# Supplementary Note: Stepwise Mutation of a Nanobody Against a Bacterial Polyribonucleotide Nucleotidyltransferase

## Starting design and its predicted pose

The target was polyribonucleotide nucleotidyltransferase from Bacteria, an enzyme that takes part in RNA breakdown; the chain used may be only one domain of it. The binder was a nanobody of 118 residues. All structures and outcomes below are model predictions, and none was measured in an experiment.

Target sequence: MDFGACVEILPGTEGLLHISQIAEERIANVTDVLKEGDELAVKVIEVDKTGRIRLSRKEVLIAQKAAKS

Starting nanobody sequence: QVQLVESGGGLVQAGGSLRLSCAASRSISSFLVMGWYRQAPGKQRELVADIFSSGHLKYADSVKGRFTIARDNAKNTAYLQMNSLKPEDTAVYYCNADTGDPYEPPLWGQGTQVTVSS

Folding the sequences together gives this model.
Amino acid sequence: MDFGACVEILPGTEGLLHISQIAEERIANVTDVLKEGDELAVKVIEVDKTGRIRLSRKEVLIAQKAAKS
Amino acid sequence: QVQLVESGGGLVQAGGSLRLSCAASRSISSFLVMGWYRQAPGKQRELVADIFSSGHLKYADSVKGRFTIARDNAKNTAYLQMNSLKPEDTAVYYCNADTGDPYEPPLWGQGTQVTVSS
């Protein structure tokens, strides 16, 4: 069972998208929402000291809702 | 509660080989990336290699062609094969694993010493 996805944000560069950051609602399976090769809007929420890039789709969705209100 | 345990370090002559292992106390399928880092005395900790769950590999320039990272999900273990070792590879090597959760810090092992004598 997958717990997230590695998302290519630039050629040769992948960020980490944890299952908790895919949507506001609970996700049982990553593959119910995401398929390999999908293009998706994500936000870089952190680049840590080890160079790991942490992504969120949930925060994009939240920001989109806030912008419409 | 989750632990990473490194093994396989030691003293080796220049030109020699070592294979480091990092055993996890839980299934490594939950980690989006596992990697190896090293820190020599007086230097910053630096990336040696990452292996992403997608299969993507990332190596420091200084180790390309000499080191190979792999993971074995059935054994809950990541490996670093180190060939053609040089004295400048002398460092404490740390295993690292990351679920990708922004609210959970990456896990670090305790480190294993690798010493390469000339």

Residues are numbered sequentially along each chain, so nanobody positions do not follow a standard antibody scheme.

In the starting pose, all three CDR loops and two framework residues met the target. From CDR1, nanobody Ser30 rested against target Phe3, while Leu32 and Val33 covered target Leu16. In CDR2, nanobody Phe52 sat over target Cys6, Glu14 and Leu16, with Ser54 hydrogen-bonded to Glu14 and His56 to the backbone of Gly12.

The target also presented two arginines, Arg52 and Arg54. Nanobody Asp50 formed a salt bridge with Arg52, and Asp98 in CDR3 paired with both, although Asp98 also lay near the like-charged target Asp48. Further along CDR3, Asp101 met target His18 and Pro102 met Gln21 and Ile45. Framework residues Tyr37 and Trp108 lay against target Thr50.

## Step 1: M34W/G35W

This step placed two tryptophans side by side at the end of CDR1. The double mutant was predicted to bind far more weakly than the template, which was kept. Nanobody Met34 and Gly35 had only grazed target Arg52, so little direct contact was at stake. With both tryptophans present, the model found no placement it could trust. A plausible reason is bulk, since glycine has no side chain and tryptophan has the largest, but the pair was not separated.

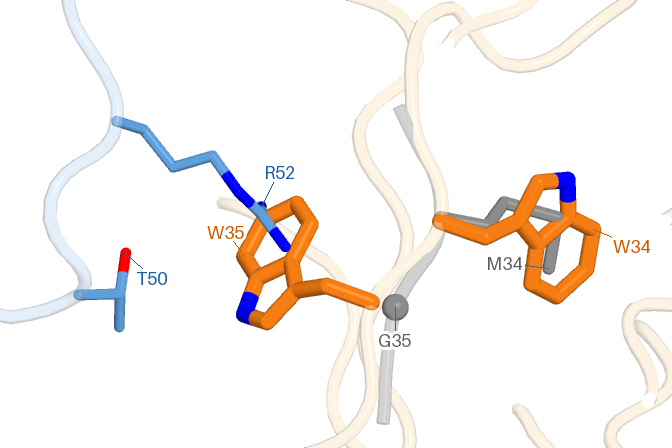
Figure 1. Close-up of M34W/G35W laid onto the earlier design's pose, near target Thr50 and Arg52, with the old side chains gray, the new ones orange and the target's residues blue. Throughout, dashed lines are the polar contacts of just the one model drawn; a bond that most other predictions lack is treated as absent in the text.

## Step 2: S54Y/D98Q

One mutation fell in CDR2 and the other in CDR3. Together they were far less likely to bind, by the model, and the template stayed as it was. Nanobody Ser54 had hydrogen-bonded to target Glu14, and Asp98 had paired with Arg52 and Arg54; neither contact could be read with confidence afterward. Glutamine is neutral and cannot form a salt bridge with arginine, which may account for part of the loss. The larger tyrosine at position 54 may equally have contributed.

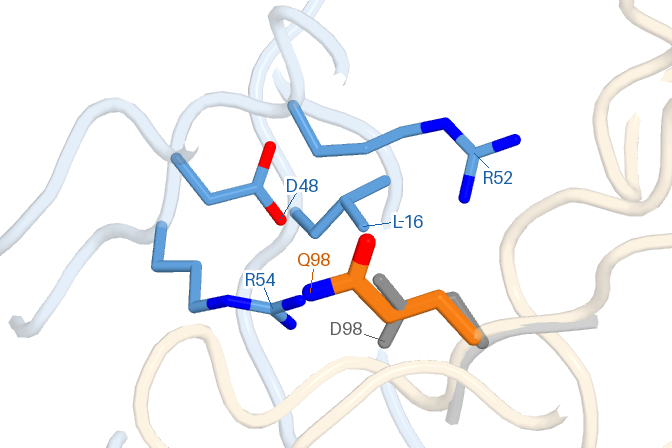
Figure 2. Close-up of D98Q laid onto the earlier design's pose, near target Leu16, Asp48, Arg52 and Arg54.

## Step 3: D101L

This single mutation in CDR3 came out ahead in the prediction, and Leu101 was carried into the template. Both the old aspartate and the new leucine rested against target His18. What changed was the side chain's character, from short and negatively charged to longer and uncharged, which probably suited this spot better. The neighboring nanobody Tyr103 also gained contacts: its side chain hydrogen-bonded to the backbone of target Ile45, and its own backbone bonded to Glu46.

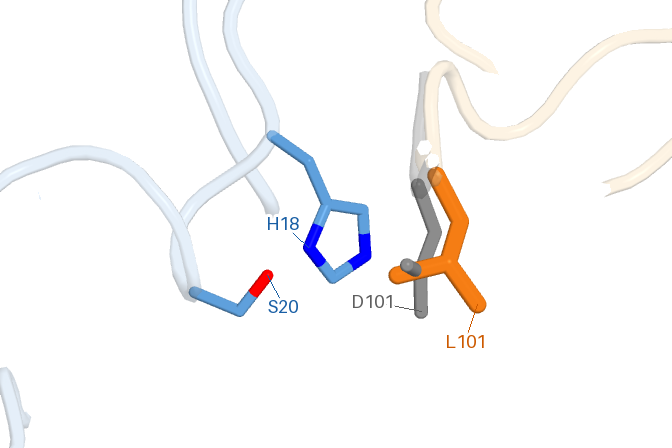
Figure 3. Close-up of D101L, near target His18 and Ser20.

## Step 4: S29L/S30Y

Two neighboring CDR1 serines were replaced by larger side chains. The pair was predicted to boost binding, and both mutations joined the template. Nanobody Ser29 had only brushed target Met1 and Phe3, whereas Leu29 settled against Met1. Position 30 touched Phe3 before and after. The likely gain was greasy surface facing two greasy target residues, though this step alone could not say which mutation mattered more.

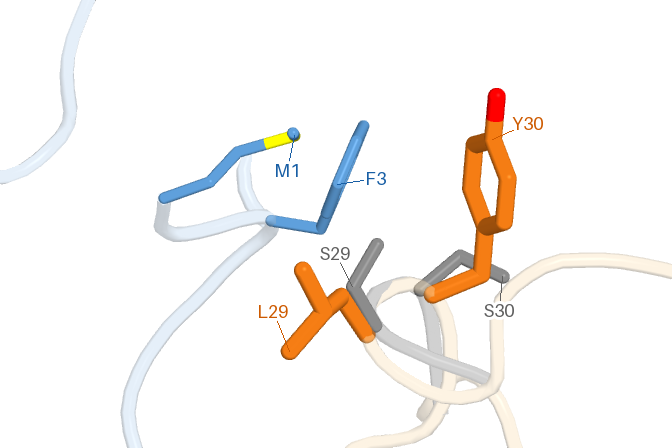
Figure 4. Close-up of S29L/S30Y, near target Met1 and Phe3.

## Step 5: L32F/Y103F

Here a CDR1 leucine and a CDR3 tyrosine both became phenylalanine. The result fell far behind in the prediction, and the template was left unchanged. Nanobody Phe32 actually touched more of the target than Leu32 had, adding Phe3 and Ala5 to Gly4 and Leu16. Phe103, lacking tyrosine's hydroxyl, lost the side-chain hydrogen bond to the backbone of Ile45. Elsewhere, Ser54 lost its bond to Glu14 while His56 gained one. The larger ring at position 32 may have disturbed its surroundings, but the two mutations were not tested apart.

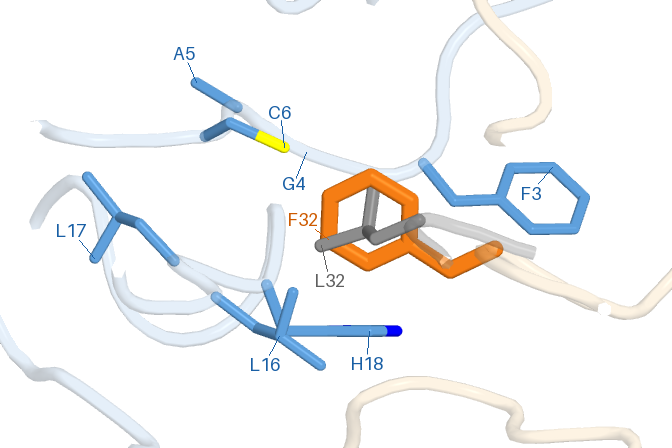
Figure 5. Close-up of L32F, near target Phe3, Gly4, Ala5, Cys6, Leu16, Leu17 and His18.

## Step 6: K58P/P102L

A proline was introduced late in CDR2, and another was removed from CDR3. The double mutant was more likely to bind, by the model, and both changes were kept. Nanobody position 58 had no lasting contact with the target in either form. Leu102 held on to Gln21 and Ile45, as Pro102 had, and added Arg54. Its longer, flexible, greasy side chain offers a reasonable explanation, although a contribution from K58P cannot be excluded. Tyr103 gave up its side-chain bond to the Ile45 backbone and rested against Ile45 instead.

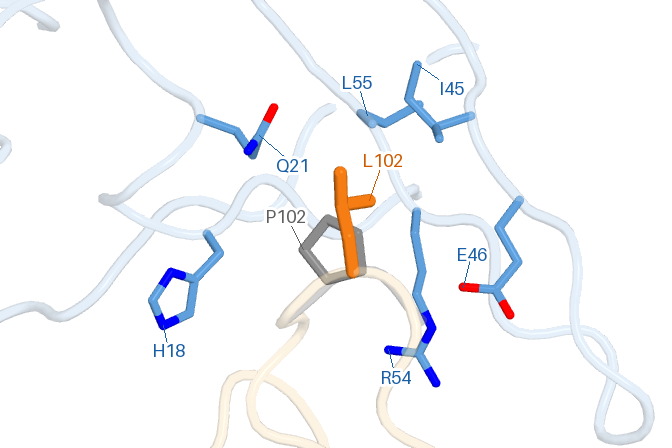
Figure 6. Close-up of P102L, near target His18, Gln21, Ile45, Glu46, Arg54 and Leu55.

## Step 7: S53N/P106G

These mutations lay in CDR2 and late CDR3. The pair was predicted to bind more tightly than the template, and both entered it. Nanobody Ser53 had merely skimmed target Cys6, while the side chain of Asn53 hydrogen-bonded to the backbone of Gly4. That new bond may explain the gain, since asparagine's amide reaches further than serine's hydroxyl. Gly106 touched less of the target than Pro106 had. Tyr37 and Asp98 both lost their bonds to Arg52, but Asp98 stayed paired with Arg54.

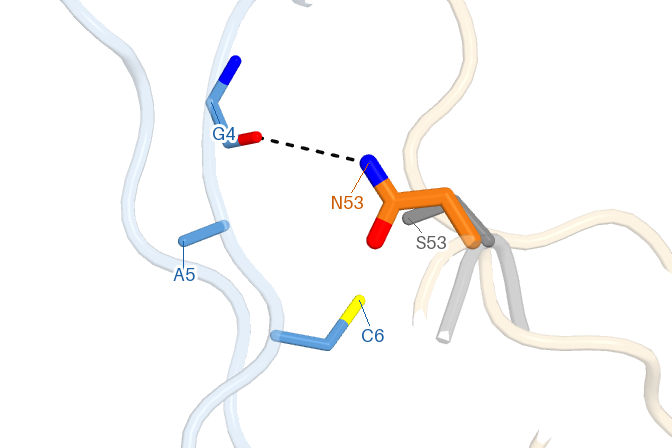
Figure 7. Close-up of S53N, near target Gly4, Ala5 and Cys6.

## Step 8: Y30V

This mutation returned to CDR1 and exchanged an aromatic ring for a small, branched, greasy side chain. The prediction showed essentially no change, so the template kept Tyr30. Both nanobody residues rested against target Phe3. Tyrosine's ring and hydroxyl therefore seemed dispensable here, probably because valine still offered a greasy surface to Phe3.

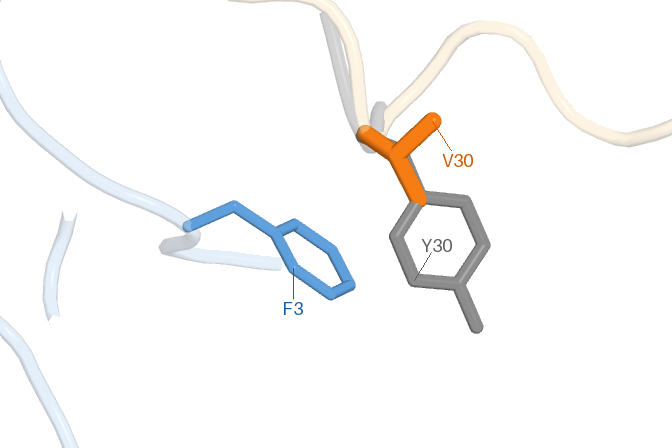
Figure 8. Close-up of Y30V, near target Phe3.

## Step 9: S54D/D98N

Positions 54 and 98 changed together again, one gaining a negative charge and the other losing it. This version was predicted to diminish binding greatly, and the template stood. Nanobody Ser54 had bonded to target Glu14, and Asp98 had paired with Arg54; no dependable pose remained to show what replaced them. Asn98 is nearly the same size as aspartate but uncharged, so loss of the salt bridge is a likely factor. Asp54 would also have faced the like charge of Glu14.

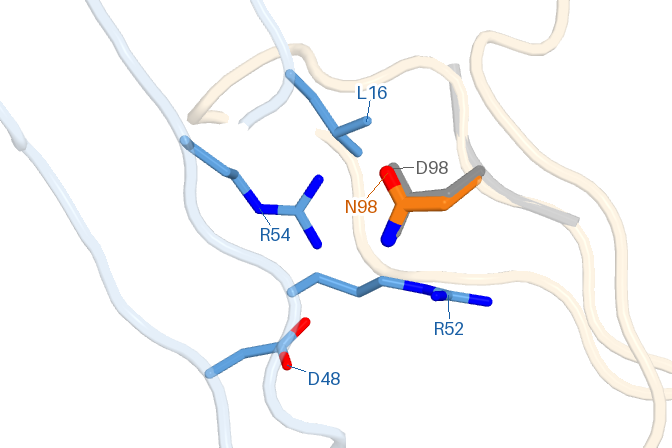
Figure 9. Close-up of D98N laid onto the earlier design's pose, near target Leu16, Asp48, Arg52 and Arg54.

## Step 10: L101R/Y103F

Both mutations sat in CDR3. The model rated the result about level with the template, which was retained. Nanobody Arg101 rested against target His18 just as Leu101 had. Phe103 kept its contact with Ile45 and its backbone bond to Glu46. In this template Tyr103's side chain no longer made a hydrogen bond to the target, which may be why losing the hydroxyl cost little.

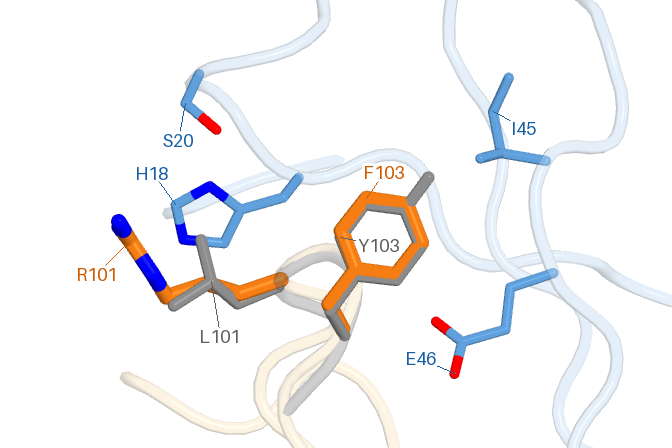
Figure 10. Close-up of L101R/Y103F, near target His18, Ser20, Ile45 and Glu46.

## Step 11: V33Q/E104Y

A greasy CDR1 residue became polar, and an acidic CDR3 residue became aromatic. The pair came out far behind in the prediction, leaving the template in place. Nanobody Val33 had rested against target Leu16 and Arg52, and Glu104 had bonded to Arg54 through its backbone. The model offered no reliable pose for the mutant. Polar glutamine was probably a poor match for Leu16, but E104Y shared the step.

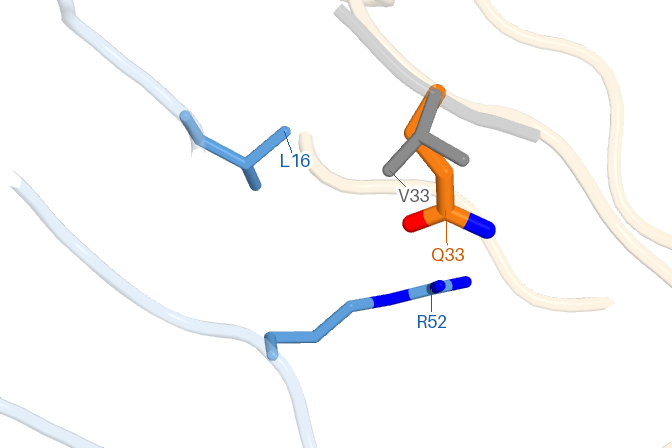
Figure 11. Close-up of V33Q laid onto the earlier design's pose, near target Leu16 and Arg52.

## Step 12: L29D/Y30S

This step made both CDR1 positions small or polar again. It was predicted to bind more weakly, and the template did not change. Nanobody Leu29 had grazed target Met1 and Phe3, while Asp29 reached only Phe3, and faintly. Ser30 still met Phe3. A charged aspartate is a poor partner for such greasy residues, which probably contributed, though Y30S came with it.

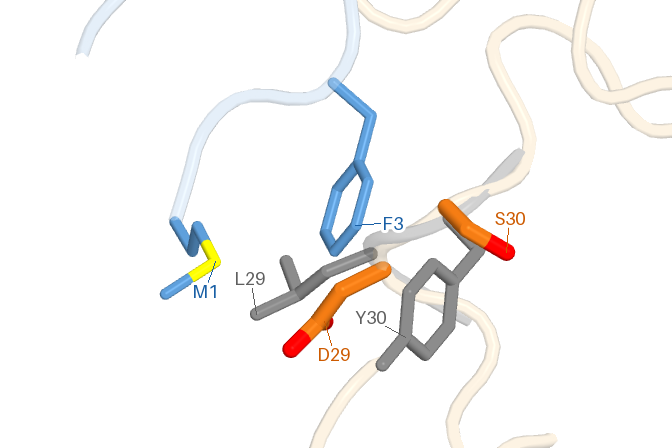
Figure 12. Close-up of L29D/Y30S, near target Met1 and Phe3.

## Step 13: G106V

A single mutation gave the late CDR3 glycine a branched side chain. It came out behind in the prediction, so Gly106 remained. The contacts do not explain this: Val106 grazed more target residues than Gly106 had, nanobody Asp98 regained its salt bridge with Arg52, and the backbone of Leu101 bonded to Arg54.

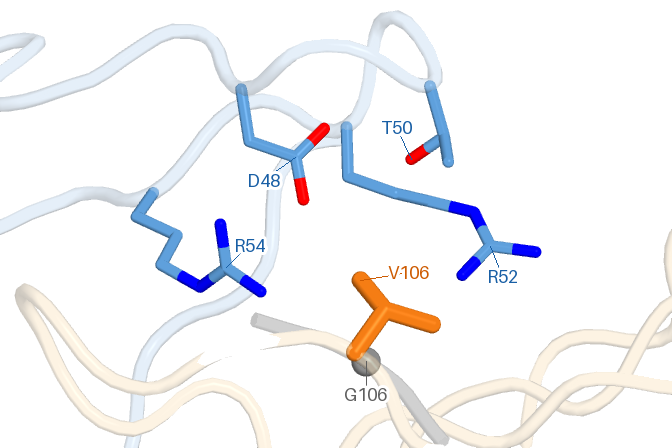
Figure 13. Close-up of G106V, near target Asp48, Thr50, Arg52 and Arg54.

## Step 14: D50E/L102Y

An acidic CDR2 residue was lengthened, and a CDR3 leucine became aromatic. By the model, this pair was less likely to bind, and neither mutation was kept. Nanobody Glu50 preserved the salt bridge with target Arg52, and Tyr102 still met Gln21, Ile45 and Arg54. Several bonds to the arginines were gained, while His56 lost its contact with Gly12, as did Trp108 with Thr50. The contacts give no clear reason for the poorer result.

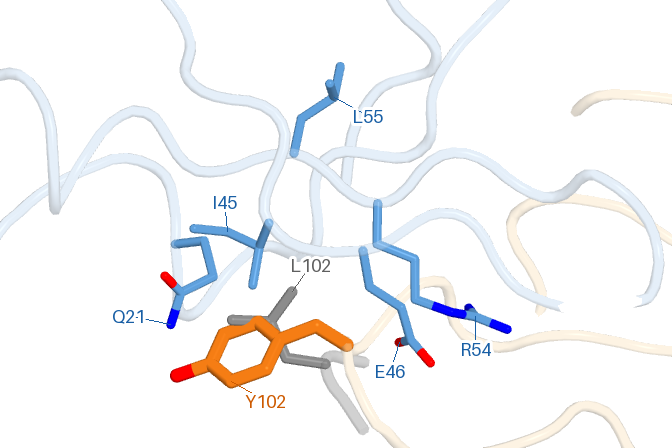
Figure 14. Close-up of L102Y, near target Gln21, Ile45, Glu46, Arg54 and Leu55.

## Step 15: L102D

Position 102 was mutated alone, from greasy to acidic. The change was predicted to diminish binding, and Leu102 stayed in the template. Nanobody Asp102 kept only Ile45 of the three target residues leucine had touched, losing Gln21 and Arg54, and Tyr103 lost its contact with Ile45. A short, charged side chain probably covered this patch less well.

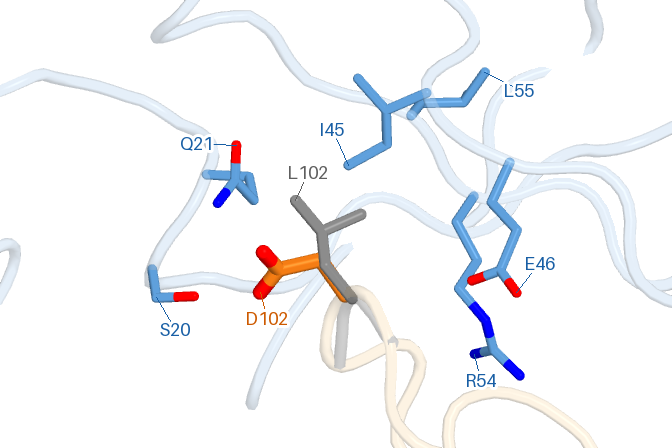
Figure 15. Close-up of L102D, near target Ser20, Gln21, Ile45, Glu46, Arg54 and Leu55.

## Step 16: E104I

This CDR3 mutation replaced a charged side chain with a greasy one. The two versions were indistinguishable in the prediction, and the template kept Glu104. In both, residue 104 bonded to target Arg54 through its backbone. That bond does not depend on side-chain identity, which fits the neutral result.

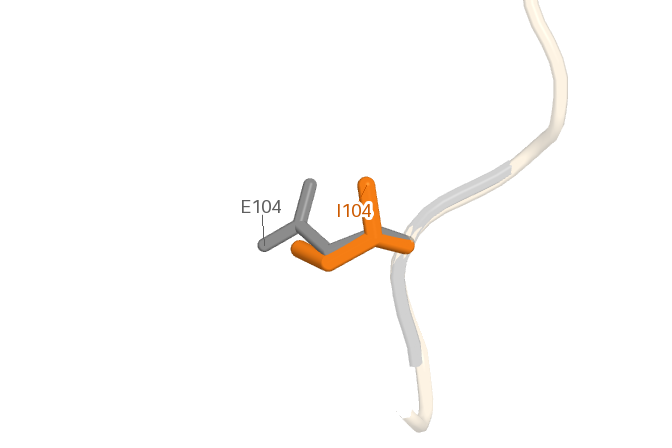
Figure 16. Close-up of E104I, where no target residue is close enough to be drawn.

## The resulting design

The best design was the template that emerged from step 7, carrying S29L, S30Y, S53N, K58P, D101L, P102L and P106G. It was predicted to bind far better than the starting nanobody, with a confident interface.

Final nanobody sequence: QVQLVESGGGLVQAGGSLRLSCAASRSILYFLVMGWYRQAPGKQRELVADIFNSGHLPYADSVKGRFTIARDNAKNTAYLQMNSLKPEDTAVYYCNADTGLLYEPGLWGQGTQVTVSS

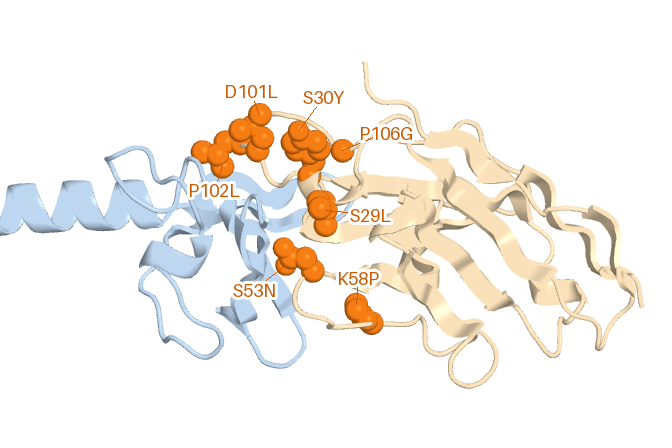
Figure 17. The whole final complex, with the target pale blue, the nanobody pale orange and the side chains that differ from the start shown as orange spheres.

## What this target wants from a binder

The predictions favor a greasy CDR1 surface against target Met1, Phe3 and Leu16. Leucine at 29 with tyrosine at 30 did better than small or polar pairs, and valine served equally well at 30. Leu32 and Val33 are best kept, although their replacements were tested only alongside other mutations. In CDR2, Asn53 can reach the Gly4 backbone and Ser54 suits Glu14. Phe52 and His56 also make contacts, but neither was varied.

Target Arg52 and Arg54 call for acidic partners. Asp50 and Asp98 fill that role, and both neutral replacements at 98 fell far behind, each time with a change at 54. In CDR3, position 101 favored leucine over aspartate and appeared to tolerate arginine. Position 102 favored leucine: aspartate alone was worse, while proline and tyrosine trailed in paired tests. Glu104's side chain seems free to vary, at least to isoleucine, and Gly106 is preferable to valine.

The predictions advise against paired tryptophans at 34 and 35, and against acidic residues facing the greasy patches. They also show that added contacts alone are no guarantee: L32F and G106V each came with more of them, in designs that fell behind.